The target is Mini-ribonuclease 3 from the Terrabacteria group.

Target sequence: MLQHSGLTLAYLGDALYDLLVREQLIAQGETKVDVLHNRAIQYTSASGQHQAYRLIEPHLTEEEQTIFKRGRNAKTQRKAKNQDLSDYRQATGLEALFGYLYLDNQIERIDELMTMIMEDQ

Starting minibinder sequence: SLSEEERERLREQIEAYKNFLKAKRKHLRRAKRYLKRLRKEAKEFREANPGGGKREKRRYKRLIENAKLLIEAIREFKVRARRGLRAARAALAQ

Computed backbone of the complex, before any changes:
Amino acid sequence: MLQHSGLTLAYLGDALYDLLVREQLIAQGETKVDVLHNRAIQYTSASGQHQAYRLIEPHLTEEEQTIFKRGRNAKTQRKAKNQDLSDYRQATGLEALFGYLYLDNQIERIDELMTMIMEDQ
Amino acid sequence: SLSEEERERLREQIEAYKNFLKAKRKHLRRAKRYLKRLRKEAKEFREANPGGGKREKRRYKRLIENAKLLIEAIREFKVRARRGLRAARAALAQ
């Protein structure tokens, strides 16, 4: 796990993003498991992650944009399914970005981006 | 031997490694708590949905596996930082 492809970063970012969303909802006062789960999906679903990317995209550095594209363009175990490939790629890109920032110890940057994503949502 | 400027850079590097390790210990505790919470939620979901909810059950399984990868990645960063700390201390001792 010392080598970090775009897909490896996205696997890490999947767990990290879900954790960050749930922690923020708990901080806002939500403690009921079923309500927390349903609220978290609004952010962690493919459409929620697509919306999150649209909110933060204007604020990303060139480096961050490059990491996002690595995740978005990553191909490993492609499956033939009736799934929107564009939504999958956008979610993978966002997850790769968060995975990268976390492994690079950029915690303040993560907090800035999460504020943009979850502010007034 | 090393100049005082080089020694001061090594002292700063040592302090940076120590601060990084302190942060990663905290991150590891958060990730472990998250994994514990996921396992609890997955169990509760299965009990509430014995014959259904296949998509959400797969999602919990995916999140649990990826949380384990996150924990292992944090552990790997700690190992690398400890190695760097030892090297910086050895260089300063010369």
């Amino acid at each position: 796990m010392l080598q970090h492809s775009g897909l490896t970063l996205a696997y890490l970012g999947d767990a990290l993003y879900d954790l960050l969303v749930r922690e923020q909802l708990i901080a806002q006062g939500e403690t009921k498991v079923d309500v927390l789960h349903n609220r978290a999906i609004q952010y962690t679903s493919a459409s929620g992650q697509h919306q999150a990317y649209r909110l933060i995209e204007p604020h990303l550095t060139e480096e961050e944009q490059t990491i996002f594209k690595r995740g978005r363009n990553a191909k490993t175990q492609r499956k033939a399914k009736n799934q929107d490939l564009s939504d999958y790629r956008q979610a993978t890109g966002l997850e790769a970005l968060f995975g990268y920032l976390y492994l690079d110890n950029q915690i303040e940057r993560i907090d800035e981006l999460m504020t943009m994503i979850m502010e007034d949502q | 031997s090393l100049s005082e400027e080089e020694r001061e850079r090594l002292r700063e590097q040592i302090e940076a490694y120590k601060n990084f390790l302190k942060a990663k210990r905290k991150h590891l505790r958060r990730a472990k708590r998250y994994l514990k919470r996921l396992r609890k939620e997955a169990k509760e979901f299965r009990e509430a949905n014995p014959g259904g909810g296949k998509r959400e059950k797969r999602r919990y399984k995916r999140l649990i596996e990826n949380a384990k990868l996150l924990i292992e990645a944090i552990r790997e960063f700690k190992v690398r930082a400890r190695r760097g700390l030892r090297a910086a201390r050895a260089a300063l001792a010369q």

Every structure and outcome here comes from computation, not from measurement.

Against the starting design, our first parent, Ala67Val is predicted to make a poorer binder. Ala67, on the binder's second helix, only grazes the target's Ala15, and with valine there the binder has no reliable placement. There may be too little room for a branched side chain.

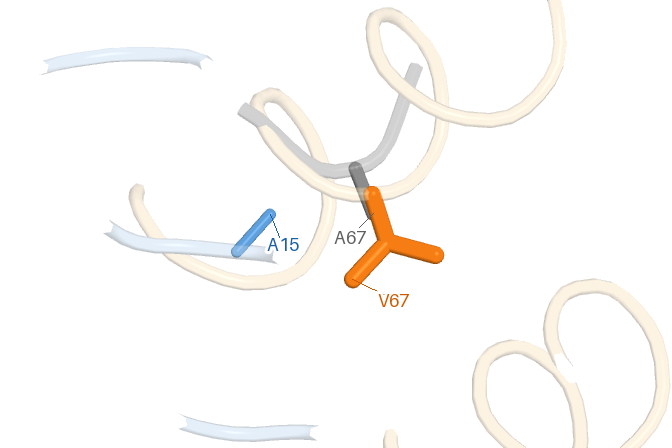
Ala67Val beside the target's Ala15, with the old side chain in gray, the new one in orange and the target in blue. The close-ups each come from a single predicted structure, whose polar contacts are dashed; only those that persist from model to model count as bonds in the text.

With Lys24Leu + Glu72Lys, the binder is expected to hold the target less tightly. Lys24, on the first helix, hydrogen bonds to the target's Asn105 and the backbone of its Tyr102, while Glu72, on the second, makes no lasting contact. The variant's binding mode is uncertain. Leucine cannot form those hydrogen bonds, which makes it the likelier cause, but the two changes arrive together.

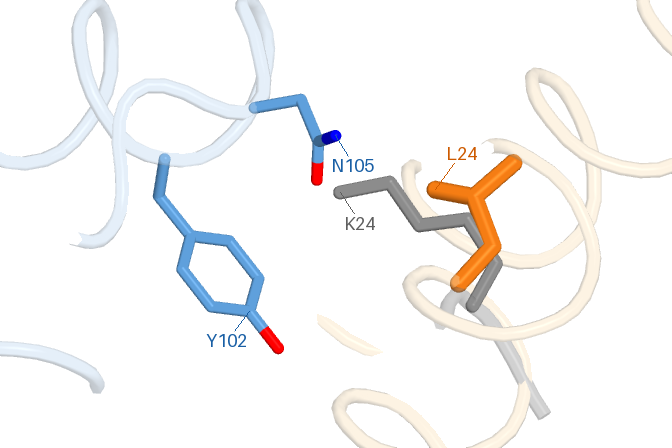
Lys24Leu overlaid on the parent's pose, with the target's Tyr102 and Asn105.

For the Tyr60Trp variant, predicted affinity falls. Tyr60, on the second helix, rests against the target's His37 and hydrogen bonds to it. Tryptophan is still aromatic but is bulkier and lacks the hydroxyl, which may be why no convincing complex emerges.

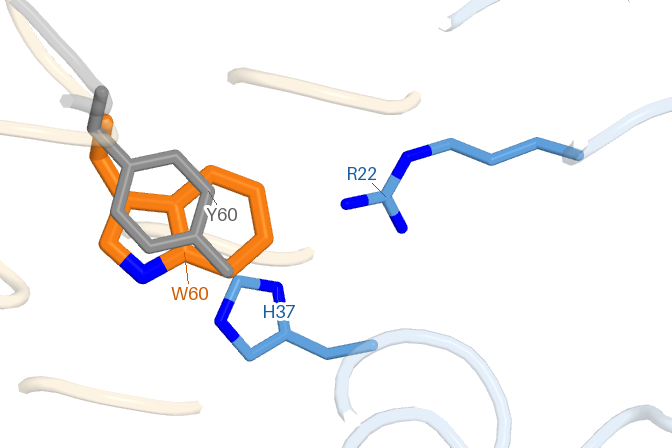
Tyr60Trp with the target's Arg22 and His37.

Leu70Val is predicted to leave the binder weaker than its parent. Leu70 reaches from the second helix to the ring of the target's Tyr102. The variant cannot be placed with confidence, perhaps because valine is too short to keep this hydrophobic contact and is less comfortable in a helix.

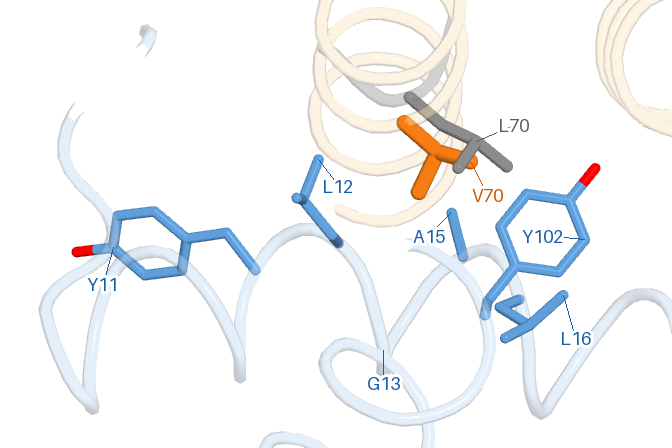
Leu70Val overlaid on the parent's pose, with target residues including Leu12, Leu16 and Tyr102.

With Tyr60His, the modelled grip on the target loosens. Histidine offers a ring and can hydrogen bond, yet the binder finds no clear position. Since both a larger and a smaller ring fall short, tyrosine's particular reach may be what suits the target's His37 in this parent.

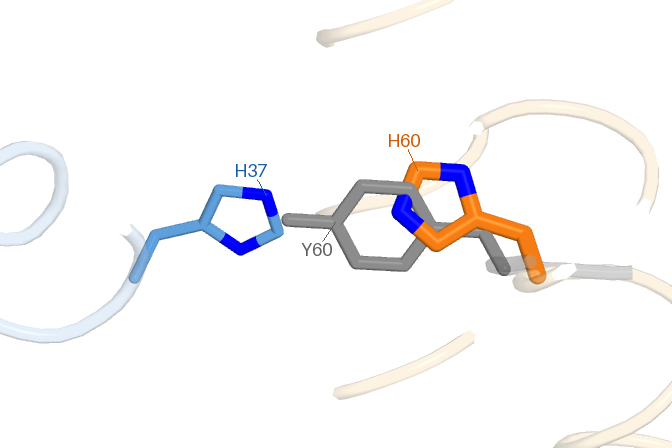
Tyr60His beside the target's His37.

For Leu63Arg + Asn66Gly, both on the second helix, predicted affinity rises sharply, and this variant becomes the parent. Leu63 had pressed a hydrocarbon side chain against the target's acidic Asp18. Arg63 keeps that packing and forms salt bridges to both Asp14 and Asp18, although it also comes near the target's positive Arg22. The binder's Asn66 had leaned on the target's Tyr11 and hydrogen bonded to Asp14, whereas Gly66 just brushes Tyr11, Leu12 and Ala15.

The binder also shifts on the target. Its Arg62, previously paired with the target's Asp14, now bridges to Glu95, and both Arg62 and the binder's Glu65 settle against the target's Tyr11. Plausibly, arginine satisfies the acidic patch while glycine makes room for the helix to move, but neither change is tested alone.

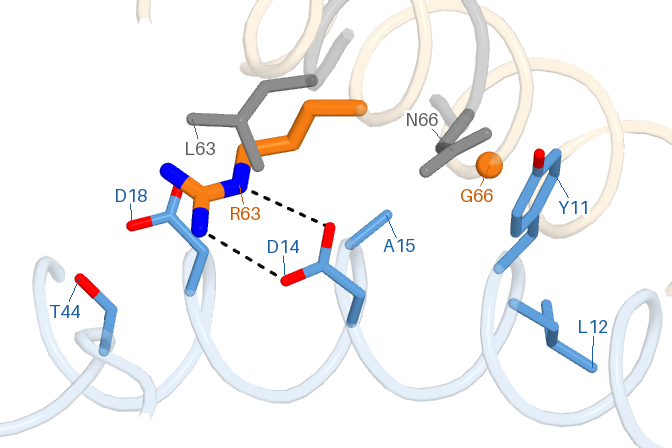
Leu63Arg + Asn66Gly with target residues including Tyr11, Asp14, Asp18 and Thr44.

Against this new parent, Lys24Leu + Phe77Met is predicted to give a far poorer binder. Lys24 hydrogen bonds to the target's Asn105, and Phe77, on the second helix, nestles against the target's Tyr102, Leu103 and Asn105. The variant has no dependable pose. It removes a hydrogen bond donor and a flat ring from the same patch, and either loss, or both, could be responsible.

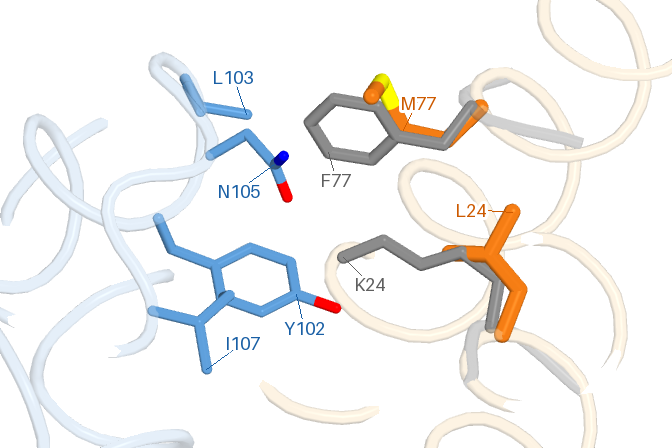
Lys24Leu + Phe77Met overlaid on the parent's pose, with the target's Tyr102, Leu103, Asn105 and Ile107.

With Arg62Phe, the binder is expected to bind much less avidly. Arg62 does two jobs, lying against the target's Tyr11 and pairing with its Glu95. Phenylalanine could in principle pack with a tyrosine, but it has no charge to offer the glutamate, and the modelled complex becomes unreliable.

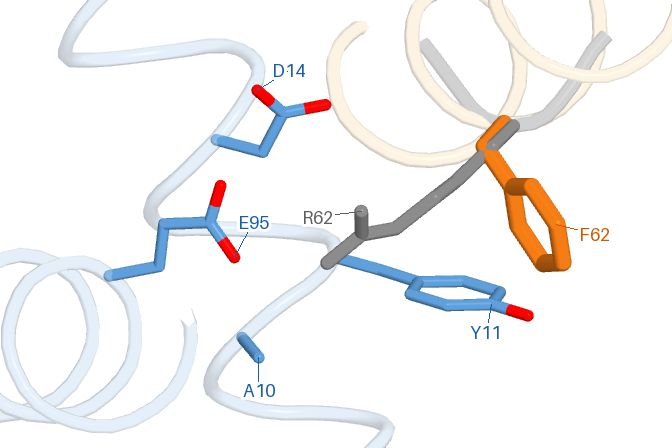
Arg62Phe overlaid on the parent's pose, with the target's Ala10, Tyr11, Asp14 and Glu95.

For the Tyr34Arg variant, computed affinity drops steeply. From the first helix, Tyr34 covers the target's Ala15, Asp18 and Leu19 and hydrogen bonds to Asp18. With arginine, no clear binding mode remains. A flexible, charged chain is probably a poor substitute for the ring, especially when the binder's Arg63 already pairs with that aspartate.

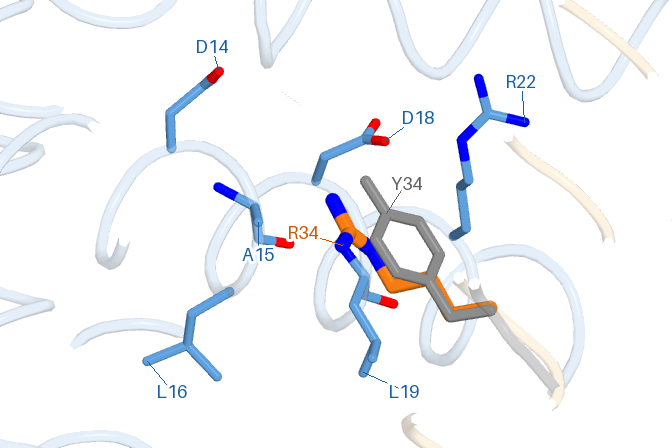
Tyr34Arg overlaid on the parent's pose, with target residues including Ala15, Asp18, Leu19 and Arg22.

Arg62Leu is predicted to leave the binder much weaker than the parent. Leucine can form no salt bridge to the target's Glu95 and has less reach toward Tyr11, and the binder's position is again in doubt. Aromatic and aliphatic replacements both fare badly, suggesting that hydrophobic packing alone is not enough here.

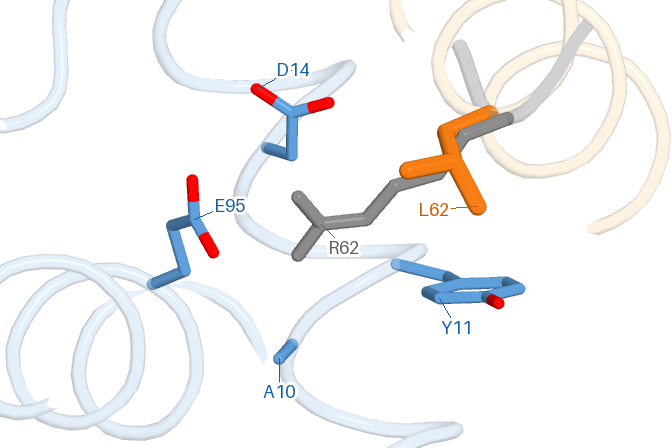
Arg62Leu overlaid on the parent's pose, with the target's Ala10, Tyr11, Asp14 and Glu95.

With Tyr34Phe, the binder is expected to hold on far less tightly. The ring that lay over the target's Ala15, Asp18 and Leu19 is still present, and only the hydroxyl is gone, yet no trustworthy complex results. This points to the hydrogen bond with Asp18. Taken with the arginine variant, it suggests that position 34 needs a ring and a donor in one side chain.

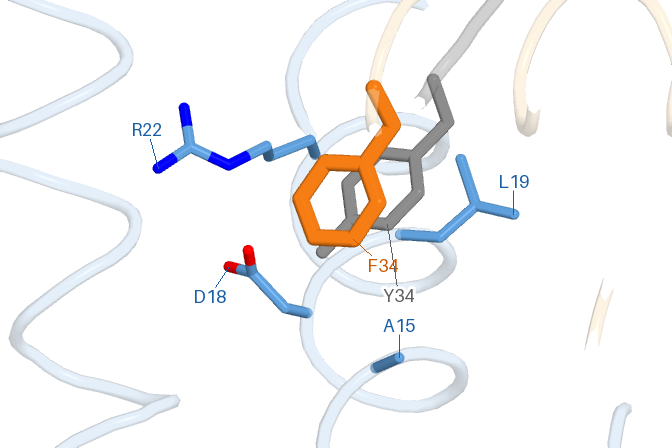
Tyr34Phe with the target's Ala15, Asp18, Leu19 and Arg22.

For Leu69Lys, predicted affinity falls a long way. Leu69, on the second helix, makes only glancing contact with the target's Thr8, Tyr11 and Leu12. Lysine packs against Tyr11, and the binder shifts. These contacts do not explain so large a loss, though placing a charge beside a mostly nonpolar patch may contribute.

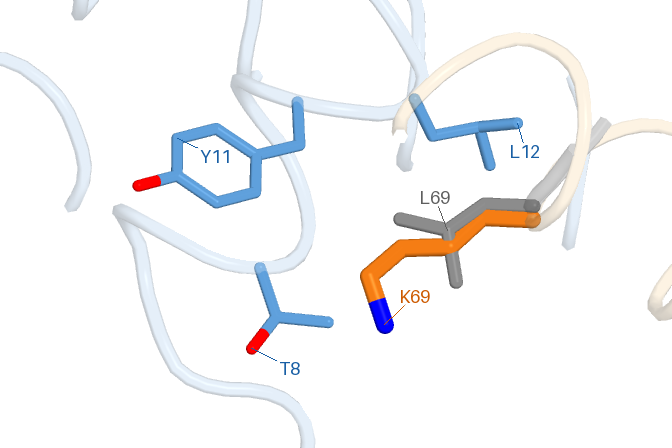
Leu69Lys with the target's Thr8, Tyr11 and Leu12.

Compared with the parent, Arg63Val is predicted to be a far poorer binder. Short, uncharged valine cannot reproduce arginine's salt bridges to the target's Asp14 and Asp18, and the variant has no settled pose. Gly66 is still present, so the arginine appears to matter in its own right.

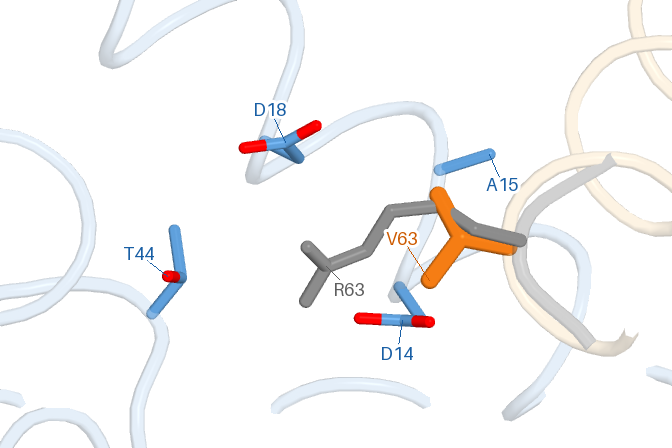
Arg63Val overlaid on the parent's pose, with the target's Asp14, Ala15, Asp18 and Thr44.

With Arg37Leu, the binder is expected to bind more avidly, and the change is carried forward. Arg37, on the first helix, had no consistent partner, while leucine lightly touches the target's Arg22. Elsewhere, the binder's Leu70 loses its packing against the target's Leu12. So faint a new contact hardly explains the gain, which may owe more to removing a positive charge near Arg22.

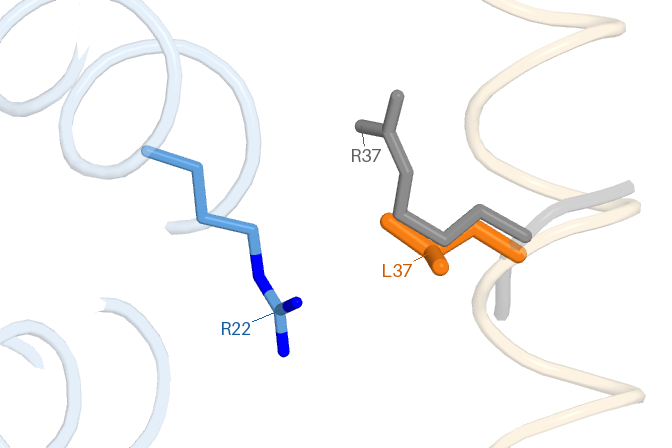
Arg37Leu beside the target's Arg22.

For the Ala23Glu variant, predicted affinity rises, making it the new parent. Ala23, on the first helix, had no steady contact, and the glutamate only skims the target's Ile107. More happens elsewhere: the binder's His27 gains packing against the target's Tyr102, its Tyr34 meets the target's Arg22, and its Arg63 hydrogen bonds to the backbone of the target's Thr44. Meanwhile, the binder's Arg30 stops packing against the target's Leu19 and Glu23, though it has a salt bridge to the latter. The benefit may be indirect, through a small adjustment in how the helices sit.

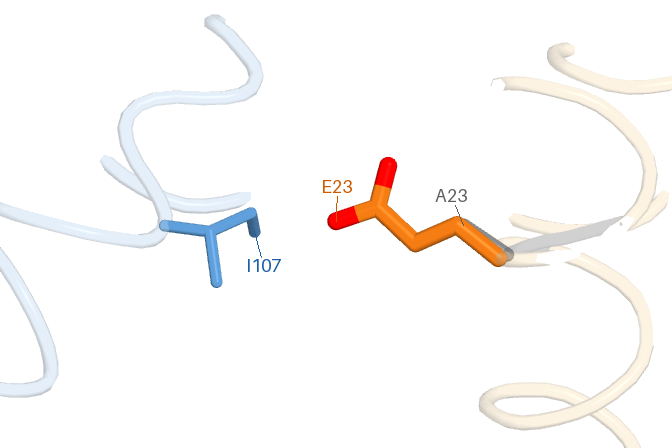
Ala23Glu beside the target's Ile107.

Against that parent, Leu69Ala is predicted to weaken binding. Leu69 now rests on the target's Tyr11, whereas alanine manages only a light touch on Leu12. The binder's Arg30 regains its packing against the target's Leu19 and Glu23, but Tyr34 loses the target's Arg22, and Arg63 loses its hydrogen bond to the backbone of the target's Thr44. Since lysine also did worse here, a sizeable nonpolar side chain seems to help seat the helix.

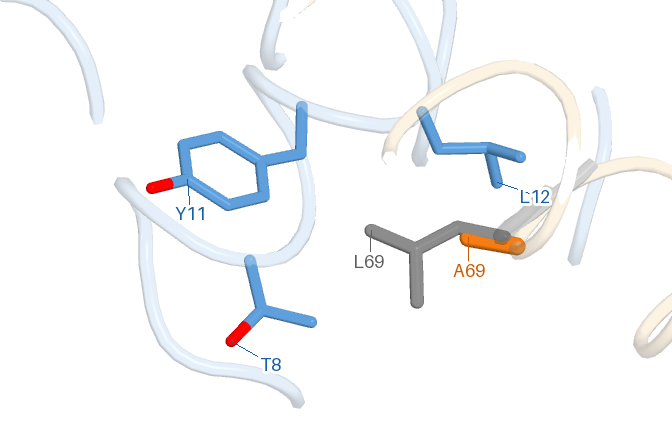
Leu69Ala with the target's Thr8, Tyr11 and Leu12.

The best design overall carries Ala23Glu + Arg37Leu + Leu63Arg + Asn66Gly. It is predicted to bind far better than the start, and its interface is modelled with confidence.

Final sequence: SLSEEERERLREQIEAYKNFLKEKRKHLRRAKRYLKLLRKEAKEFREANPGGGKREKRRYKRRIEGAKLLIEAIREFKVRARRGLRAARAALAQ

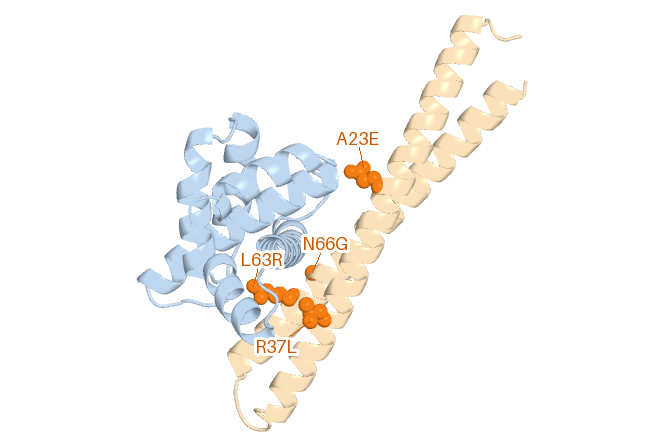
The whole final complex, with the target in pale blue, the binder in pale orange and the side chains that differ from the start as orange spheres.

What the predictions favor for this target is, first, well-placed partners for its acidic residues. On the binder, that means arginine at 63 for the target's Asp14 and Asp18, arginine at 62 for Glu95 and the ring of Tyr11, and tyrosine at 34 to cover Ala15 and Leu19 while hydrogen bonding to Asp18. The binder's Arg30 and Glu41 add salt bridges to the target's Glu23 and Arg22, respectively, though neither position is varied.

Around those charges, the favored design packs against the target's two interface tyrosines. The binder's Leu69 and Glu65 meet Tyr11, and its His27, Leu70, Ile74 and Phe77 gather around Tyr102, with Lys24 hydrogen bonding to the target's nearby Asn105. The predictions also prefer alanine to valine at binder position 67, leucine to arginine at 37, and glutamate to alanine at 23. Support for the binder's Gly66, Lys24 and Phe77 comes only from paired changes.

The predictions argue against hydrophobic replacements for the arginines at 62 and 63, losing either the ring or the hydroxyl at 34, shortening the leucines at 69 and 70, and putting lysine at 69. Even a position that only grazes this target can be particular about its side chain.